# Designing a nanobody against a DUF2141 domain-containing protein from Bacteroidota

Target sequence: MKKISFILVFLLSFGIIAHSQSITFNITGIQKAIGRIHLGFFTNEKDYKIEKPTINKYISKKDLKNGKITVRFDDIPAGTYGVCLLDDENENGKMDYSFFIPQEGFGFSNYYHKGMSKPKFDSFKFDLDSGVHKVVEIKIRYM

Starting nanobody, numbered sequentially along the chain: DVQLQASGGGSVQAGGSLRLSCVASQNILGFYFPGWYRQVPGSQRERVALIFMFWTNNAGSVEGRFTISRDNAKNSIYLQMNNLKPEDSAVYYCRAMGGGGYWGQGTQVTVSS

Co-folded model of the target and the binder:
Amino acid sequence: MKKISFILVFLLSFGIIAHSQSITFNITGIQKAIGRIHLGFFTNEKDYKIEKPTINKYISKKDLKNGKITVRFDDIPAGTYGVCLLDDENENGKMDYSFFIPQEGFGFSNYYHKGMSKPKFDSFKFDLDSGVHKVVEIKIRYM
Amino acid sequence: DVQLQASGGGSVQAGGSLRLSCVASQNILGFYFPGWYRQVPGSQRERVALIFMFWTNNAGSVEGRFTISRDNAKNSIYLQMNNLKPEDSAVYYCRAMGGGGYWGQGTQVTVSS
């Protein structure tokens, strides 16, 4: 990034900071176009255990095609992350679900297993190194 | 297997409140989707409220009236039920996915008009 005259423009534009690294999420197995996707980023096992994400991202399903959404983020600092996904189908629609309770979809970064226990952080963590473009797979599971 | 035992039911007039408690026999932190379910005799069990990580989800019929909460130190989940209606009358059960198939006896909630 050039330091000279363009640093001032970035600082005055309400803080959209582009890093040299980026993440693309390939999200698959989305069953319905209702609601939105919520990504919760954890930076360590302790925050994962207390269920306190450091970064939260919300993704519209408007670009859903064949059960898939691809999204890129350029504003994630370098570091270690584990990402949890919730398919939040109920947030944006006021439908009566008395007979058809919405199926809550969930997923974890680079991790897919149909077991009954949540994964340990080490099972779904990844590193985002400075200057790297990372591709992360999240396959949604429904119970 | 983990067993979850619901308590705190009772009889109440419409518009009233009840708080249900559920204590796990083992650590619940390792299991998916602790939550509350209810069943009227002759009907299928229906989901009432779930908690997953930092997310909660209510059934539409109880939205704005019921609140699920969790106390990890006490290995417990709770259901605060406000503005109760006669159609909320049911046996209430708690469950965590991965805790096995046993529902236990549940706790009866009866709302009279």
């Amino acid at each position: 990034m050039k330091k000279i005259s363009f640093i001032l423009v970035f600082l005055l534009s309400f803080g959209i900071i582009a890093h040299s690294q980026s993440i693309t999420f390939n999200i698959t197995g989305i069953q319905k176009a209702i609601g939105r996707i919520h990504l919760g980023f954890f930076t360590n096992e302790k925050d994962y255990k207390i269920e306190k994400p450091t970064i939260n991202k919300y993704i519209s399903k408007k670009d859903l095609k064949n059960g898939k959404i691809t999204v890129r983020f350029d504003d994630i600092p370098a570091g270690t992350y584990g990402v949890c996904l919730l398919d939040d189908e109920n947030e944006n629609g006021k439908m009566d679900y008395s007979f058809f309770i919405p199926q809550e979809g969930f997923g974890f970064s680079n991790y897919y297993h149909k077991g009954m226990s949540k994964p340990k952080f080490d099972s779904f963590k990844f590193d985002l190194d400075s200057g790297v473009h990372k591709v992360v797979e999240i396959k949604i599971r429904y119970m | 297997d983990v067993q979850l035992q619901a308590s705190g039911g009772g009889s109440v007039q419409a518009g009233g409140s009840l708080r249900l408690s559920c204590v796990a026999s083992q650590n619940i932190l390792g299991f998916y989707f602790p939550g509350w379910y209810r069943q009227v005799p002759g009907s299928q069990r229906e989901r009432v409220a779930l908690i997953f990580m930092f997310w909660t989800n209510n059934a539409g019929s109880v939205e704005g009236r019921f609140t699920i909460s969790r106390d990890n130190a006490k290995n417990s989940i709770y259901l605060q039920m406000n503005n109760l209606k006669p159609e909320d009358s049911a046996v209430y059960y708690c469950r965590a996915m991965g805790g096995g198939g046993y529902w236990g006896q549940g706790t009866q909630v009866t709302v009279s008009s």

All structures and binding effects here are model predictions, so experiments might show something different.

## Mutant 1

What happens when the nanobody's Tyr32, in CDR1, changes to Ser?

Prediction: The mutant is predicted to bind worse, with no reliable placement on the target. Tyr32 lies against the target's Phe106, Phe108, Met116, Ser117, Lys118 and Met143 and hydrogen-bonds to the Ser117 backbone. Serine is probably too small to fill this largely hydrophobic site.

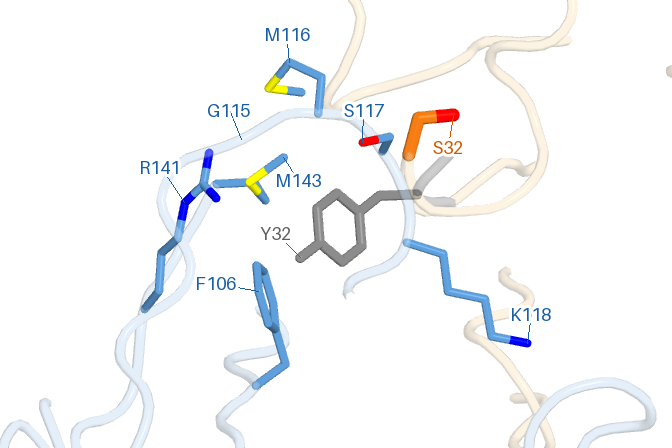
Tyr32 to Ser near Phe106, Met116 and Met143, with the old side chain gray, the new one orange and target residues blue. Throughout, dashed lines are the polar contacts of just the one model drawn; the description keeps to bonds found in a majority of the models.

## Mutant 2

How does the nanobody fare with Phe31 to Leu, Phe54 to Asp and Gly98 to Pro?

Prediction: Worse binding is predicted, and the pose becomes uncertain. Positions 31 and 98 only graze the target, whereas Phe54 in CDR2 rests on its His38, Gly40, Phe42 and Pro53. A charge may suit that patch poorly, though the other mutations could contribute.

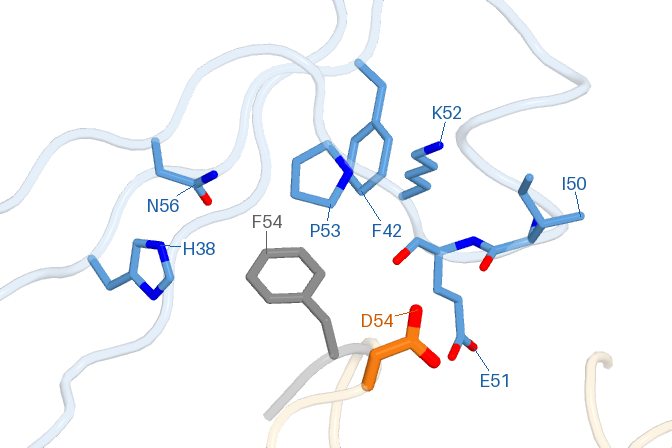
Phe54 to Asp, overlaid on the parent's pose, near target His38, Phe42 and Pro53.

## Mutant 3

What do Leu29 to Glu, Phe54 to Gly and Asn57 to Ser do together?

Prediction: This mutant is predicted to bind better and becomes the parent. Position 29 loses its backbone hydrogen bond to target Lys118, position 54 gives up its packing, and position 57 switches its hydrogen bond from target Glu104 to Asp88. The pose shifts, bringing the nanobody's Arg47 and Leu50 against Glu104. This reseating may outweigh the losses, but no single mutation can be credited.

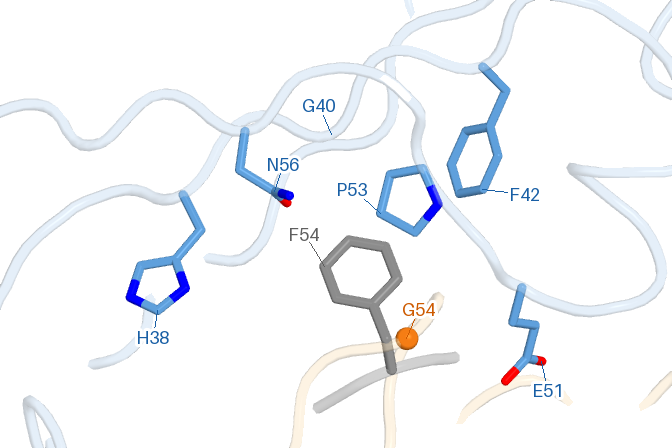
Phe54 to Gly near target His38, Phe42 and Glu51.

## Mutant 4

Does Gly30 to Asn in CDR1 matter?

Prediction: Predicted binding is about the same, so the parent stays. Both residues hydrogen-bond to target Lys118 backbone to backbone, which may explain the tolerance.

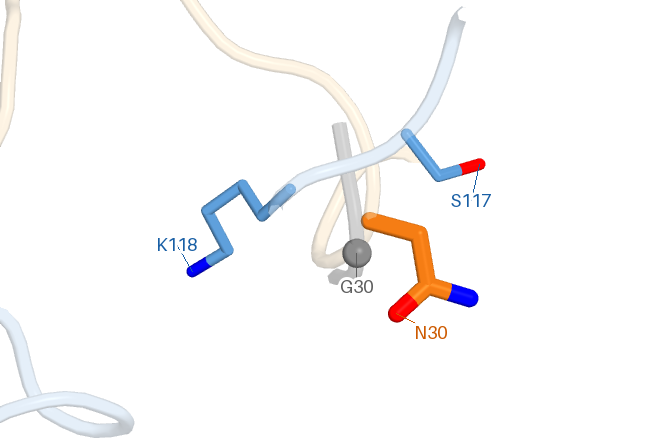
Gly30 to Asn beside target Ser117 and Lys118.

## Mutant 5

What follows from Met53 to Ala, Trp55 to Leu and Gly99 to Arg?

Prediction: The combination is predicted to bind better, and all three mutations carry forward. Ala53 keeps target Cys84 but lets go of Phe42, Tyr48 and Lys118. Leu55 retains His38, Gly40 and Leu86, trading Leu39 for Cys84 and Leu85, while Arg99 makes no lasting contact. Smaller CDR2 side chains may fit these strands more easily, and the shifted pose adds framework contacts with target Met95 and Tyr97.

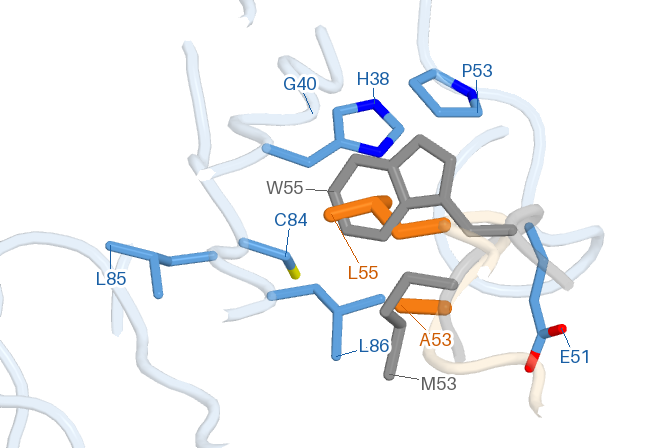
Trp55 to Leu and Met53 to Ala near target His38, Cys84 and Leu86.

## Mutant 6

What is the effect of Tyr32 to Gln, Phe33 to His and Ala53 to Arg?

Prediction: The mutant is predicted to bind worse. Gln32 keeps none of the tyrosine's contacts, a likely cause given mutant 1. His33 loses target Leu86 and Pro102 but reaches Met143. Arg53 forms a salt bridge with target Glu51, yet sits near the similarly charged Lys118.

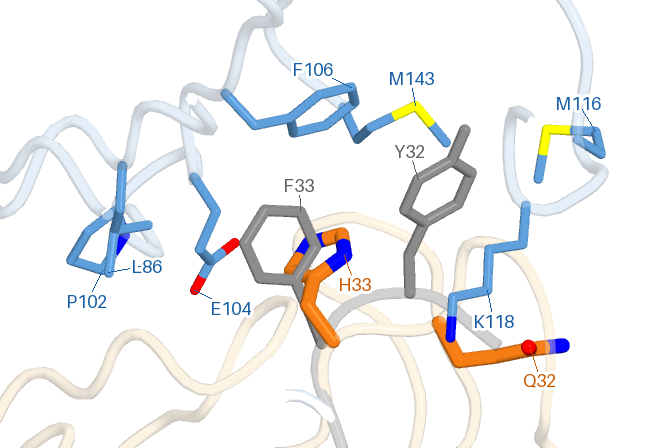
Tyr32 to Gln and Phe33 to His near target Glu104, Phe106 and Met143.

## Mutant 7

How does CDR2 respond to Gly54 to Asn, Thr56 to Met and Ala59 to Arg?

Prediction: Far worse binding is predicted. These positions hardly meet the target before or after, so their own contacts explain little. The pose moves, and the nanobody's Phe33 leaves target Leu86 while Arg45 leaves Met95 and Tyr97. Replacing the flexible glycine may reshape the loop.

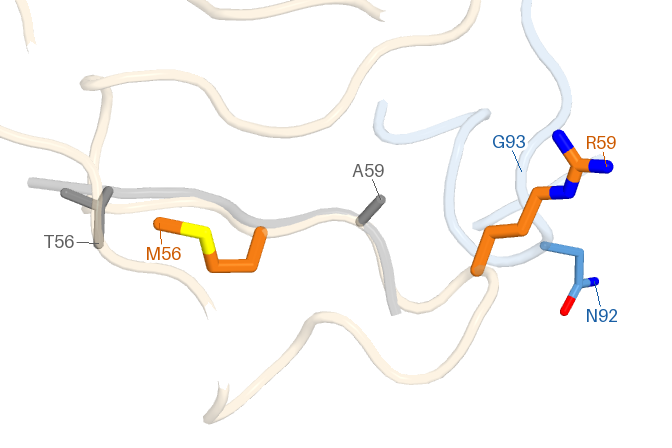
Ala59 to Arg and Thr56 to Met, with the parent overlaid on the new pose, and target Asn92 and Gly93.

## Mutant 8

What comes of Gly30 to Lys, Tyr32 to Asn and Ser57 to Asn?

Prediction: Together they are predicted to bind far worse. Lys30 loses the backbone bond to target Lys118. Asn32 replaces the tyrosine's broad contact with just a hydrogen bond to the Met116 backbone, plausibly the main cost. Asn57 still holds target Asp88 and adds the Asp87 backbone, but releases Glu104.

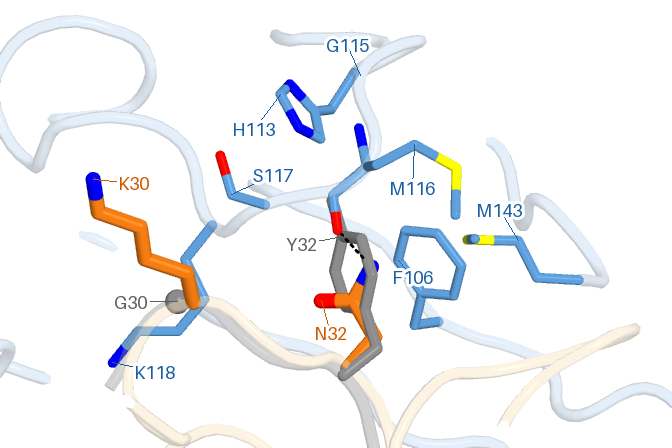
Tyr32 to Asn and Gly30 to Lys near target Phe106, Met116 and Lys118.

## Mutant 9

What does Ser57 to Met do alone?

Prediction: It is predicted to bind worse. In this parent, Ser57 hydrogen-bonds to target Asp88 and Glu104. Methionine lies against Leu86, Asp88 and Asn90 but cannot replace those bonds, suggesting that this acidic spot prefers a small hydrogen-bond donor.

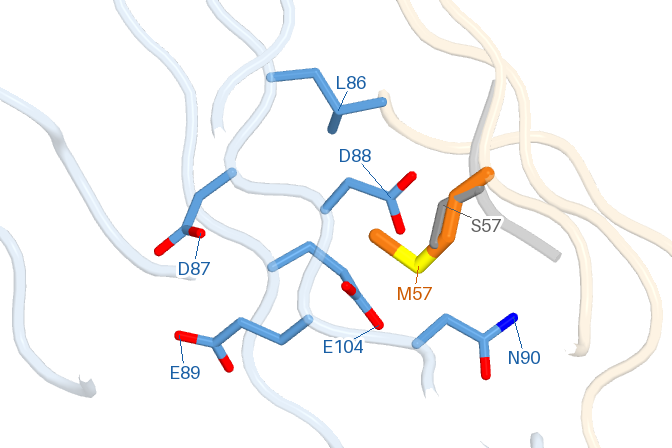
Ser57 to Met near target Leu86, Asp88 and Glu104.

## Mutant 10

Where do Gly30 to Asp, Gly54 to Leu and Ser57 to Lys lead?

Prediction: The mutant is predicted to bind far worse. Asp30 gains a salt bridge with target Lys49, and Leu54 settles against Glu51 and Lys52. Lys57 pairs with Glu91, but loses the serine's hydrogen bonds and approaches the target's positive Arg36. The pose shifts and the nanobody's Phe33 leaves Leu86 and Glu104, losses the new salt bridges apparently cannot offset.

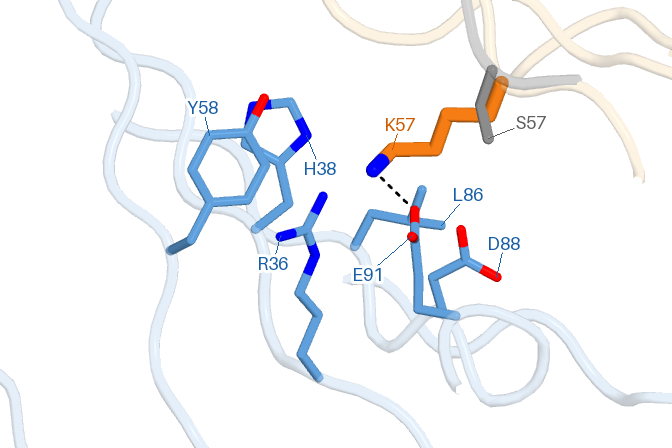
Ser57 to Lys, with the parent overlaid on the new pose, near target Arg36, Asp88 and Glu91.

## Mutant 11

How do Phe33 to Asn, Leu55 to Phe and Gly98 to Glu affect binding?

Prediction: Binding is predicted to be far worse. Asn33 retains only target Phe106, and Phe55 loses Gly40, Cys84 and Leu85, although Glu98 reaches Met143. In the altered pose, the nanobody's Tyr32 loses its bonds to the Gly115 and Ser117 backbones. Poorer hydrophobic fit in both CDR1 and CDR2 may be responsible.

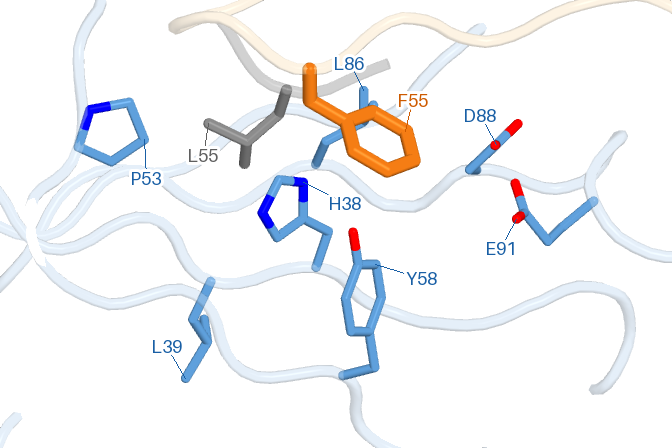
Leu55 to Phe near target His38, Leu39 and Leu86.

## Mutant 12

What changes with Leu50 to His, Ala59 to Asn and Arg95 to Val?

Prediction: Predicted binding is essentially unchanged, and the parent is kept. His50 gains packing on target Glu104, Asn59 stays peripheral, and Val95 loses the arginine's contact with target Phe100. These gains and losses may be minor, or may cancel.

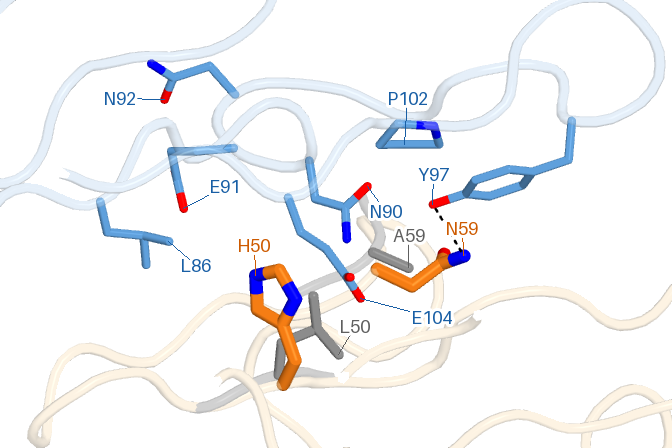
Leu50 to His and Ala59 to Asn near target Asn90 and Glu104.

## Mutant 13

What is the result of Gly98 to His in CDR3?

Prediction: The mutant is predicted to bind better and takes over as parent. Glycine only brushes target Met116, whereas histidine rests against it and hydrogen-bonds to its backbone. The nanobody's Leu50 also gains Leu86, and Phe52 gains Lys118. Framework contacts with target Met95 and Tyr97 disappear, so they seem dispensable.

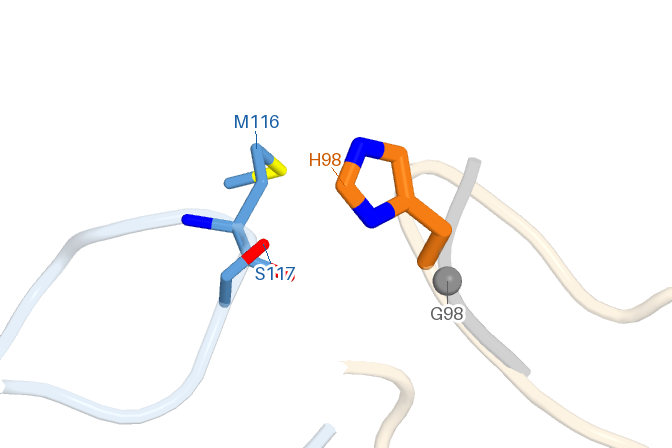
Gly98 to His beside target Met116 and Ser117.

## Mutant 14

What does adding a hydroxyl, through Phe33 to Tyr, do?

Prediction: The mutant is predicted to bind worse. Tyr33 hydrogen-bonds to the backbone of target Glu104, Gly105 and Phe106, but both it and the nanobody's Met97 lose Met143. Burying the hydroxyl and disturbing the packing may cost more than the new bonds return.

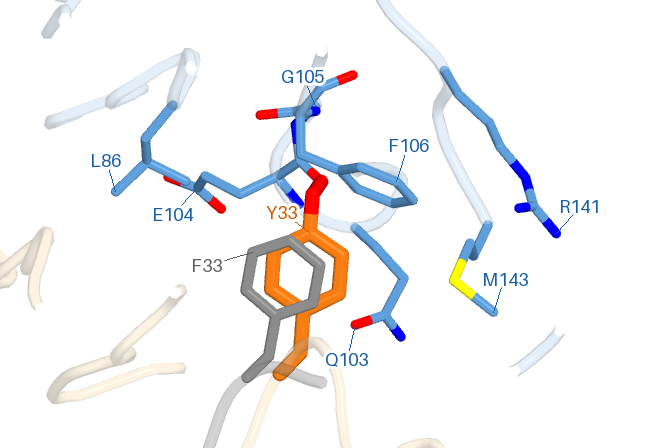
Phe33 to Tyr near target Glu104, Phe106 and Met143.

## Mutant 15

How does the parent respond to Phe52 to Met, Thr56 to Gly and His98 to Asn?

Prediction: The result is predicted to bind far worse. Met52 keeps target Phe106 and Phe108 and adds Cys84, but loses Leu85, Leu86 and Lys118. Asn98 gives up the histidine's hold on Met116. Gly56 adds a backbone hydrogen bond to target His38, apparently too little to compensate for both rings.

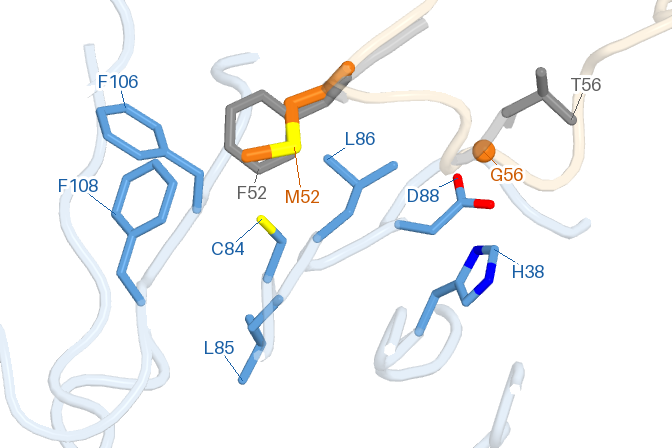
Phe52 to Met and Thr56 to Gly near target His38, Leu86 and Phe106.

## Mutant 16

What happens with Glu29 to Tyr, Phe52 to Gly and Thr56 to Ile?

Prediction: Worse binding is predicted. Tyr29 remains marginal and Ile56 meets target Glu51, while Gly52 abandons nearly all the phenylalanine's contacts. The pose shifts, and the nanobody's Tyr32 loses Met143. The vacated hydrophobic space is a plausible cause.

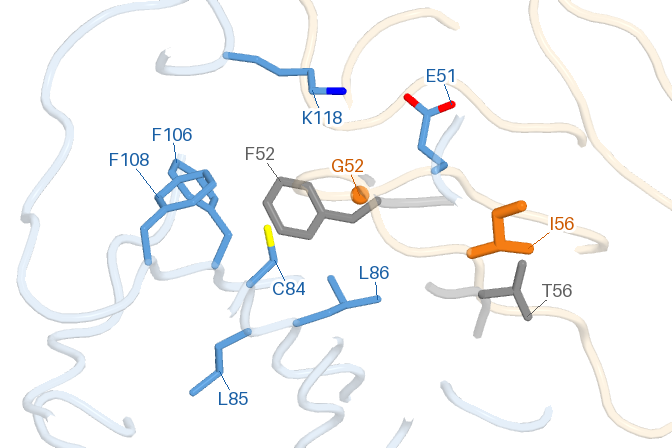
Phe52 to Gly and Thr56 to Ile near target Glu51, Leu86 and Phe106.

## What this target wants from a binder

The best design is mutant 13, which carries Leu29 to Glu, Met53 to Ala, Phe54 to Gly, Trp55 to Leu, Asn57 to Ser, Gly98 to His and Gly99 to Arg. It is predicted to bind far better than the start, with moderate confidence in the modelled interface.

Final sequence: DVQLQASGGGSVQAGGSLRLSCVASQNIEGFYFPGWYRQVPGSQRERVALIFAGLTSNAGSVEGRFTISRDNAKNSIYLQMNNLKPEDSAVYYCRAMHRGGYWGQGTQVTVSS

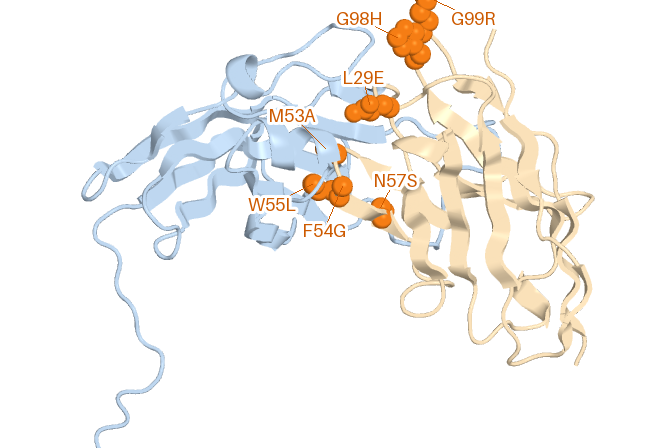
The final complex, with the target pale blue, the nanobody pale orange and side chains that differ from the start as orange spheres.

The predictions favor aromatic side chains on the target's hydrophobic surface around Phe106 and Met143. The nanobody's Tyr32 combines packing with backbone hydrogen bonds, Phe33 does best without a hydroxyl, and His98 grips target Met116. A small donor, Ser57, suits target Asp88. Single mutations support each of these choices.

Combined mutations also point to Phe52 against target Leu86, Phe106 and Phe108, and to a compact Ala53, Gly54 and Leu55, with the alanine on target Cys84 and the leucine on His38 and Leu86.

The predictions argue against shrinking the rings at nanobody positions 32, 33 and 52, placing long side chains at 57, or trading hydrophobic packing for extra hydrogen bonds and salt bridges.